# A Minibinder Against a Bacterial TfoX/Sxy Protein

The target was a bacterial protein of the TfoX/Sxy family, best known for regulating natural DNA uptake. The binding site consisted mainly of strands and loops, with exposed hydrophobic side chains among basic ones.

Target sequence: MKKRSRPRRATGDRASPRQRQTGAPRADTLTPRLRSLLSGRHGIEERRMFGGTAFLLNGHMICGVQGDALVLRLGSEGAAAALEQPRTRPMDFTGKPLASMIYVDVAGYRQQADLRGWVEQAVRFARTLPPK

Starting binder, a helical protein of 90 residues: PSLADMSEEEIVRYMGGAVALIAFEDELGVEYTEPEDRELVREVEREVRRLWREMSPELRERVLRRLVEGLREDFGVDVSEEELRRLLSQ

The predicted pose of the binder on its target:
């Protein structure tokens, strides 16, 4: 799918705005929350990824959004510890998990204090890496 | 994985994930600094290239088209068929 806007889907069959979809309570609310925690910090960059958003610190990805999951880069020690907590799961694109990265489900980041804690862990790990 | 044991859908899914891992390093600044992640990525590279070598020309063409589409849709990775052929042929 190209990222260019689709040919404007004319409103043919949808005479009324379909905005009231009951099945879309997960309009991307995670990205604005990540922005509020990270914007204004020196070295932070926002980039599109995987139909979502990634945040980088000094050229290193720290966290992002994929669907409604929070993506975190924590390093192997941080990821192993995080996976002992509820609502986390390994990142395994090929069926073998990465040691340094994890997903956190909605319930694991719903509270702002939890989200902030995850983000700060990812920031601390990225600061151990040489700037790009 | 063995090509004989995989459906075309499974091949495309596995290879798409493999290419996404490689692209994380190049496009999103994910440097796989942990030895086990580096080893995993290199193993995945070897496996995907082996699978590619074992495919018939007809299967390669179908898989390439689906990879380009899937990588863009599922991972936000823009690669051309030519670039994929070059990556997979190493």
């Amino acid at each position: 799918m190209k990222k260019r806007s689709r040919p404007r889907r004319a409103t043919g069959d949808r005479a009324s705005p379909r905005q009231r979809q009951t099945g879309a309570p997960r309009a991307d609310t995670l990205t604005p929350r990540l922005r509020s925690l990270l914007s204004g910090r020196h070295g932070i960059e926002e980039r599109r990824m995987f139909g979502g958003t990634a945040f980088l610190l000094n050229g290193h990805m720290i966290c992002g959004v994929q669907g409604d999951a929070l993506v975190l880069r924590l390093g192997s020690e941080g990821a192993a510890a995080a996976l002992e907590q509820p609502r986390t799961r390994p990142m395994d694109f090929t069926g073998k998990p990465l040691a340094s990265m994890i997903y956190v489900d909605v319930a694991g980041y719903r509270q702002q204090a939890d989200l902030r804690g995850w983000v700060e862990q990812a920031v601390r790990f990225a600061r151990t890496l040489p700037p790009k | 994985p063995s090509l004989a044991d995989m459906s075309e859908e499974e091949i495309v899914r596995y290879m798409g994930g493999a290419v996404a891992l490689i692209a994380f390093e190049d496009e999103l600044g994910v440097e796989y600094t942990e030895p086990e992640d580096r080893e995993l990525v290199r193993e995945v590279e070897r496996e995907v290239r082996r699978l590619w070598r074992e495919m018939s020309p007809e299967l390669r063409e179908r898989v390439l088209r689906r990879l380009v589409e899937g990588l863009r849709e599922d991972f936000g990775v823009d690669v051309s068929e030519e670039e994929l052929r070059r990556l997979l042929s190493q």

All structures and binding effects described here were computed, not measured. Each mutant was made from the best design so far, the current lead, and compared with it.

## V30F

V30F was predicted to boost binding and became the current lead. In the loop after the binder's first helix, Val30 had rested against target Met61; phenylalanine reached Arg73 as well. Aromatic rings pair well with methionine and arginine, which probably outweighed the loss of backbone hydrogen bonds nearby.

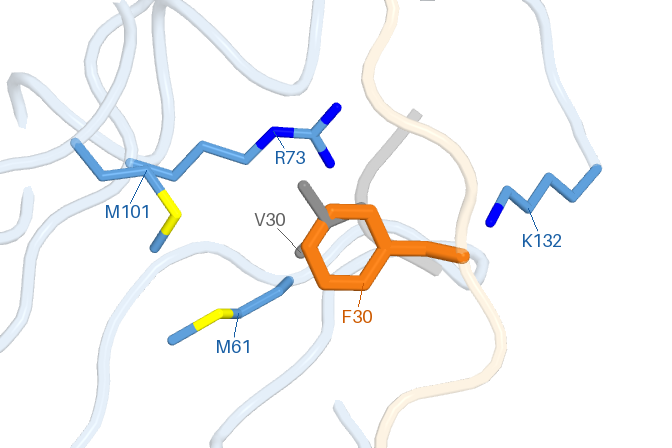
V30F near target Met61, Arg73, Met101 and Lys132, with the old side chain gray, the new one orange and target residues blue. In every panel, a dashed line is a polar contact in that particular model; the text follows the consensus of the predictions, so the two can differ.

## L40Y

L40Y ranked far lower. Leu40, in the binder's second helix, lay against target Lys96 and Leu98. Tyrosine kept these contacts and added hydrogen bonds to Thr94 and the Lys96 backbone. Its bulk may have cost more than those bonds repaid.

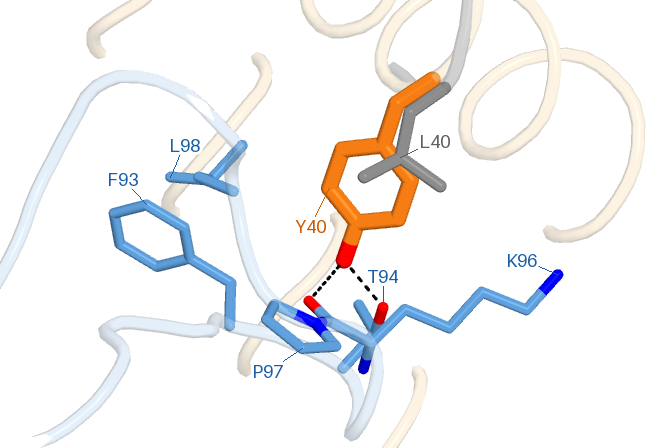
L40Y beside the target loop from Phe93 to Leu98.

## F75I

With F75I, predicted binding was reduced. Phe75, in the binder's third helix, had met target Phe50 and Phe93, whereas isoleucine touched Gln66 in a shifted pose. A branched aliphatic group was apparently a poor substitute in this aromatic cluster.

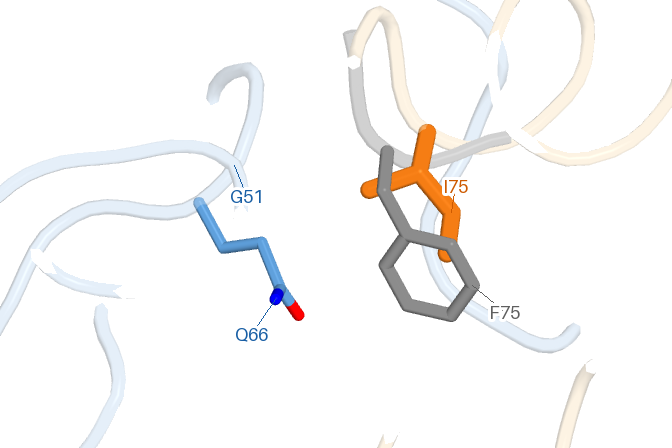
F75I near target Gly51 and Gln66, with the old binder overlaid on the new pose.

## E27F

E27F left predicted binding essentially unchanged and was not kept. Glu27, in the binder's first helix, had contacted target Met49 and Phe50 and hydrogen-bonded to the Phe50 backbone. Phenylalanine found no stable partner, but new hydrogen bonds from binder Glu31 and Glu34 may have compensated.

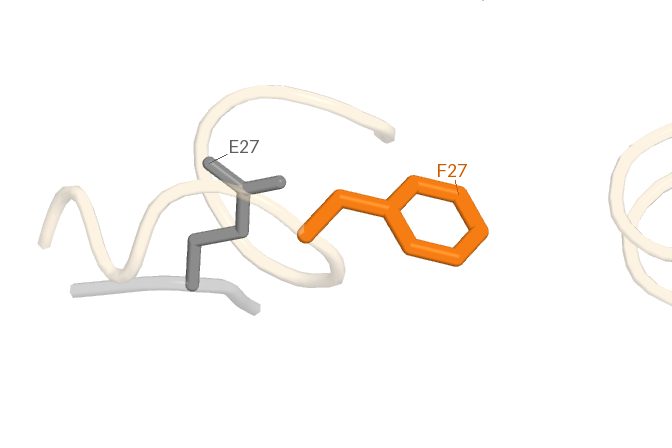
E27F, with the old binder overlaid on the new pose and no target residue close enough to show.

## F30L

F30L ranked lower. The binder moved, and leucine held neither of the ring's contacts with target Met61 and Arg73. Together with the earlier valine, this suggested that the loop position needed an aromatic ring's reach and flat face, beyond hydrophobicity alone.

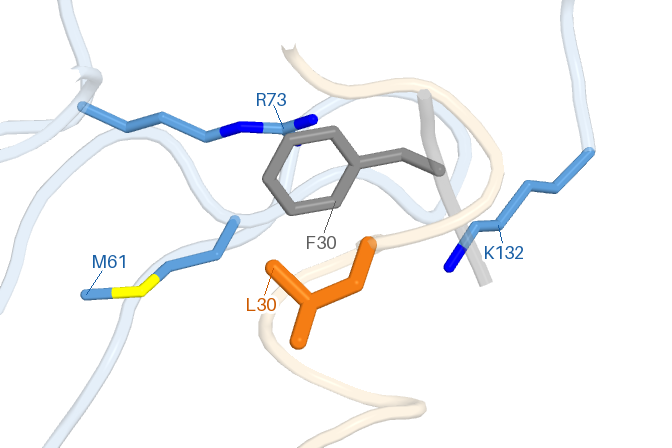
F30L near target Met61, Arg73 and Lys132.

## L40V

Predicted binding improved with L40V, which joined V30F in the current lead. The smaller side chain still touched target Lys96 and Leu98, but the binder resettled: its Leu21 reached target Phe50, and its Glu27 and Leu28 engaged target Arg47. Given the tyrosine result, less bulk here probably let the second helix sit more comfortably against the target loop.

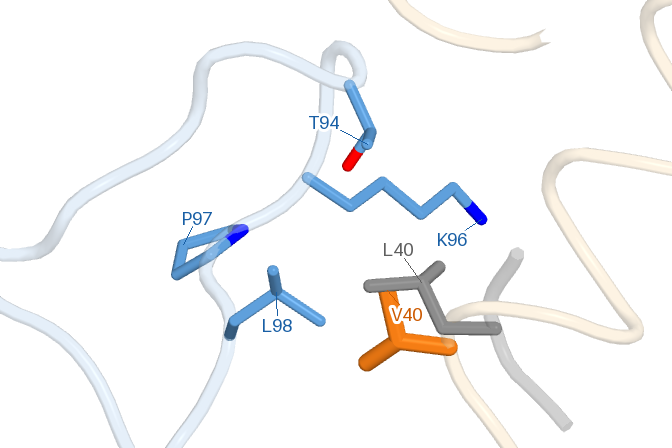
L40V beside target Thr94, Lys96, Pro97 and Leu98.

## Y32F

Y32F was predicted to diminish binding sharply. This binder loop residue still lay against target Leu98 and gained Met101, but the pose changed and the salt bridge from binder Asp26 to target Lys132 broke. The hydroxyl may have helped organize the loop, although the contacts did not reveal how.

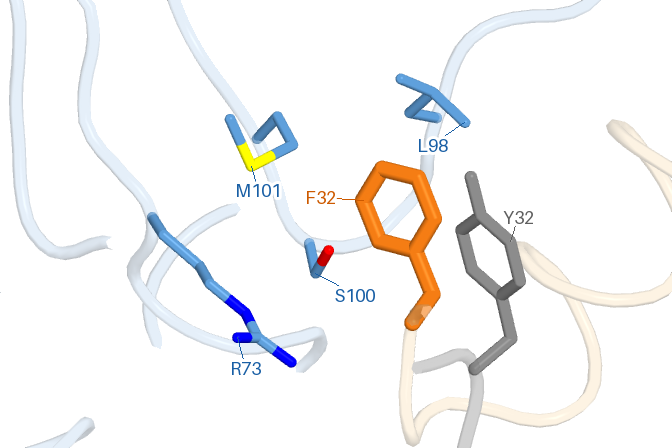
Y32F among target Arg73, Leu98, Ser100 and Met101.

## F24M

The F24M mutant ranked far lower. Phe24, in the binder's first helix, had no stable target contact in the current lead, while methionine reached target Met49, Phe50, Met91 and Phe93. The binder shifted, however, and its Leu21, Asp26 and Leu28 each lost a partner. The rigid ring may have supported a geometry that flexible methionine could not.

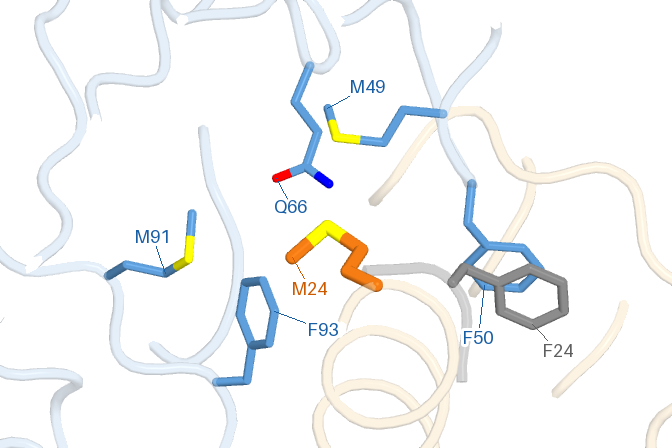
F24M near target Met49, Phe50, Gln66, Met91 and Phe93, with the old binder overlaid on the new pose.

## S2N

S2N made no appreciable difference to predicted binding and was not retained. Near the binder's N-terminus, neither polar side chain engaged the target consistently.

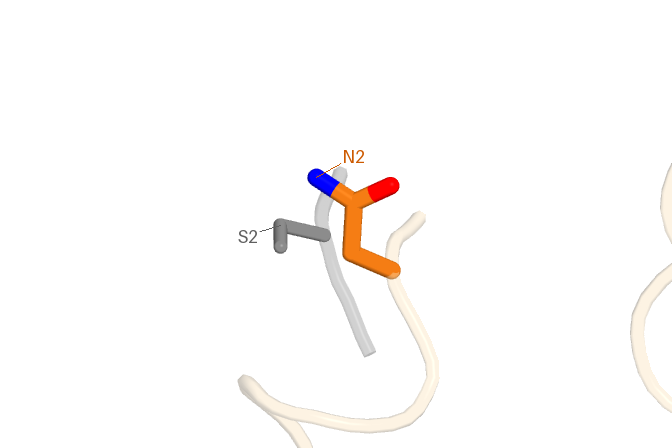
S2N, with no target residue close enough to show.

## V44A

V44A reduced predicted binding. Val44, in the binder's second helix, had rested on target Thr94, which alanine only grazed, and the pose shifted. Unlike position 40, this one seemed to have no bulk to spare.

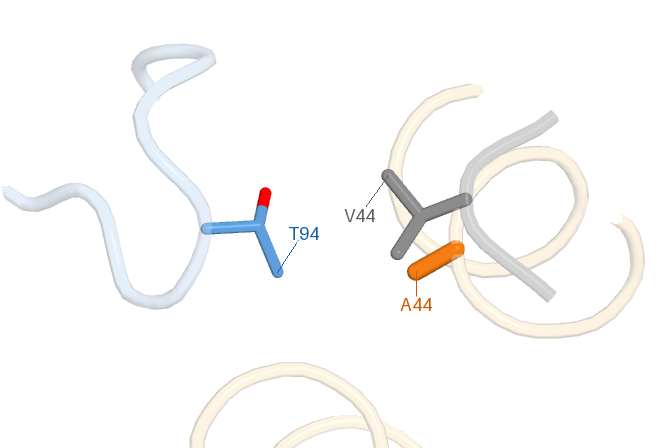
V44A opposite target Thr94, with the old binder overlaid on the new pose.

## S7T

S7T ranked level with the current lead, which stayed in place. Neither serine nor threonine at this binder loop position made lasting target contact, so the extra methyl group presumably had little to disturb.

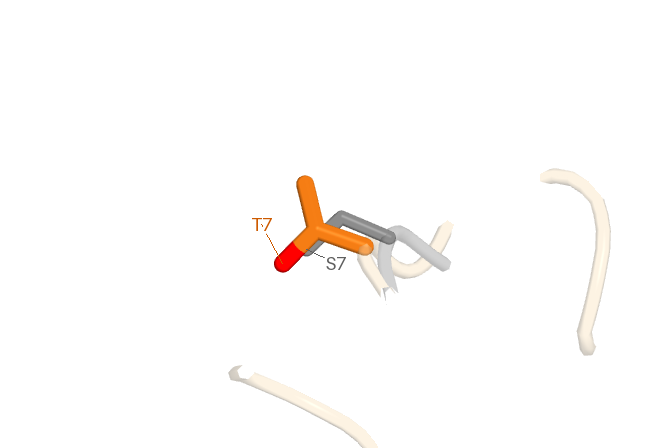
S7T, with no target residue in range.

## G29T

G29T was predicted to diminish binding. The backbone of binder Gly29 had hydrogen-bonded to target Arg73 and the Met61 backbone. Threonine added contacts with target His60 and Lys132 but lost the Met61 bond as the binder moved. Glycine's conformational freedom probably suited this close approach of the loop.

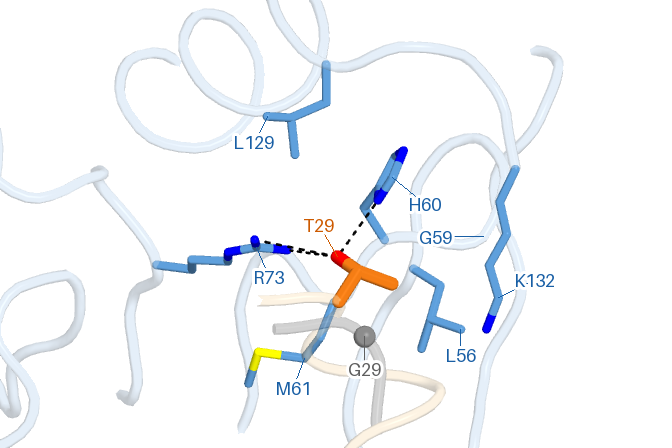
G29T near target His60, Met61, Arg73 and Lys132.

## E27G

Predicted binding fell steeply with E27G. The backbone of binder Glu27 had hydrogen-bonded to target Arg47, which glycine scarcely reached in the altered pose. Since phenylalanine had been tolerated in an earlier lead, the likelier cause was glycine loosening the first helix, rather than the missing charge.

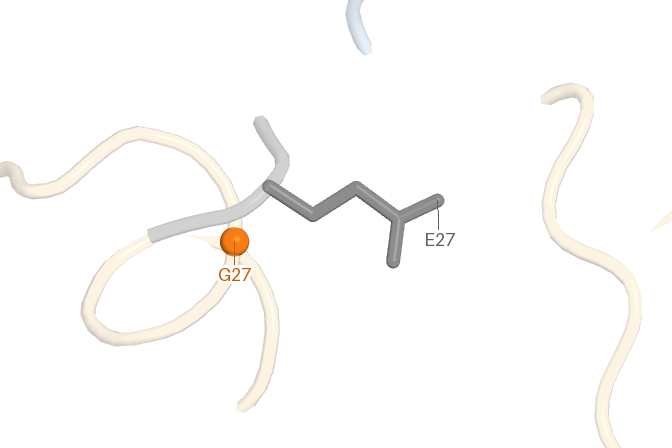
E27G, with the old binder overlaid on the new pose and no target residue in range.

## E83A

E83A ranked lower. Neither side chain at this position in the binder's fourth helix held a target contact, yet the pose shifted and binder Leu21, Glu27 and Tyr32 lost partners. The contacts offered no direct cause.

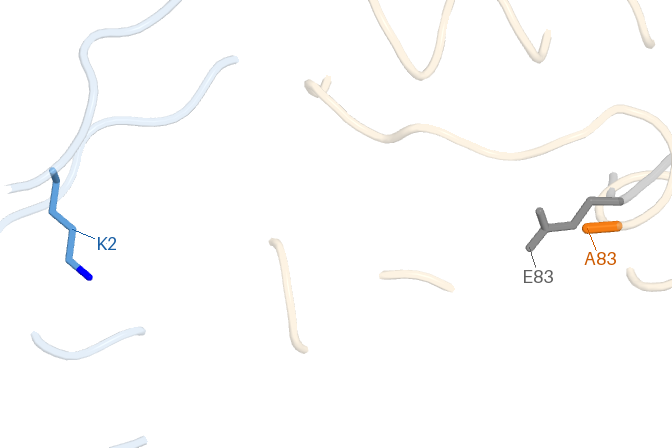
E83A with target Lys2.

## E47L

For E47L, predicted binding was reduced. Glu47, in the binder's second helix, had only brushed target Lys96, and leucine made no stable contact. Backbone hydrogen bonds from binder Asp74 and Phe75 were also lost. The acid may have offered a longer-range attraction to the lysine.

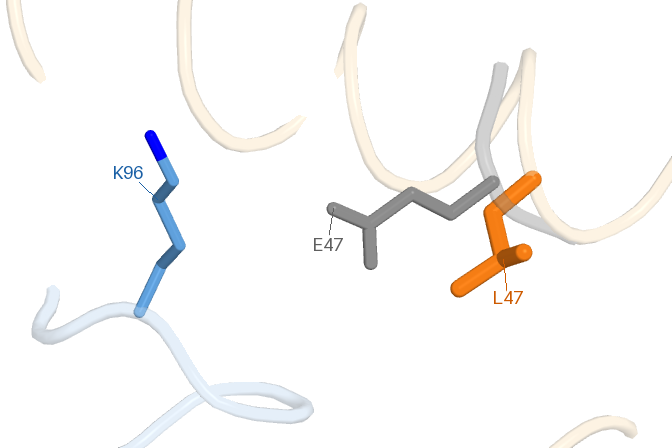
E47L near target Lys96.

## E25V

E25V ranked much lower. Neither residue consistently touched the target, but the binder shifted, losing the bonds from its Asp26 to target Lys132 and its Gly29 to target Met61. Valine's weak helix preference may have unsettled the first helix.

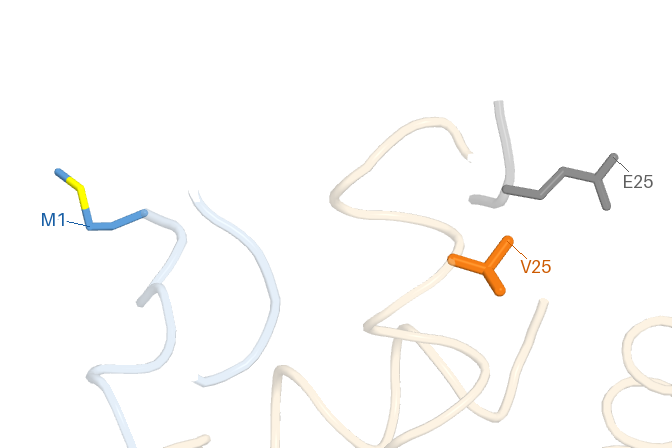
E25V with target Met1.

## D37Q

D37Q was predicted to diminish binding greatly. Asp37, in the binder's second helix, had nestled against target Leu98 and Ala99, hydrogen-bonding to Ser100 and to the Ala99 and Ser100 backbone. Glutamine kept only a bond to Ser100. A short carboxylate is well suited to accepting bonds from a loop's backbone amides, which the longer, neutral side chain apparently could not reproduce.

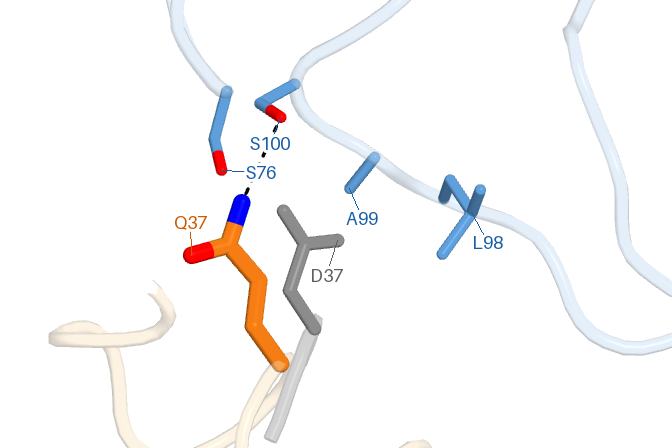
D37Q near target Ser76, Leu98, Ala99 and Ser100.

## The final design

The best design carried V30F and L40V and ranked far higher than the starting binder, with a confidently predicted interface.

Final sequence: PSLADMSEEEIVRYMGGAVALIAFEDELGFEYTEPEDREVVREVEREVRRLWREMSPELRERVLRRLVEGLREDFGVDVSEEELRRLLSQ

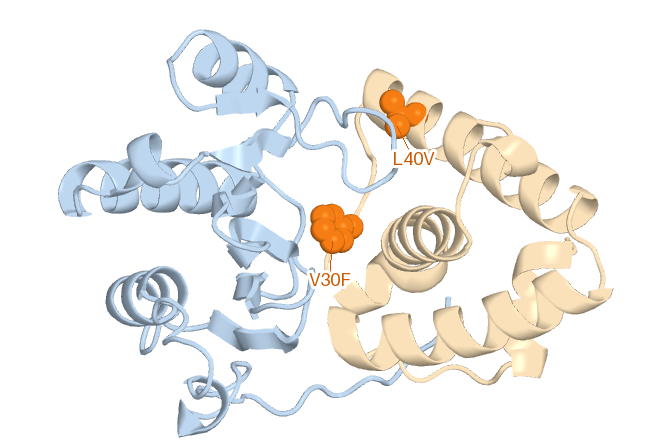
The final complex, with the target pale blue, the binder pale orange and the side chains that differ from the start as orange spheres.

## What this target wants from a binder

The predictions favored aromatic rings at binder position 30, against target Met49, Met61 and Met101, and at position 75, against target Met49, Phe50 and Phe93. Along the target loop from Thr94 to Ser100, they favored a close fit from the binder: valine at 40 and 44, tyrosine at 32 and aspartate at 37.

Backbone hydrogen bonds also carried the modelled interface, notably from binder Gly29 and Asp74. Around them, binder Asp26, Glu31 and Glu43 formed salt bridges with the target's basic side chains, though those positions went untested.

The predictions disfavored bulk at binder position 40, a side chain at 29, a longer neutral residue at 37, and poor helix formers at 25 and 27. They also argued for keeping binder Phe24, Glu47 and Glu83 despite little direct contact. Extra contacts at a mutated position were no guarantee of better predicted binding, especially when the rest of the interface moved to accommodate them.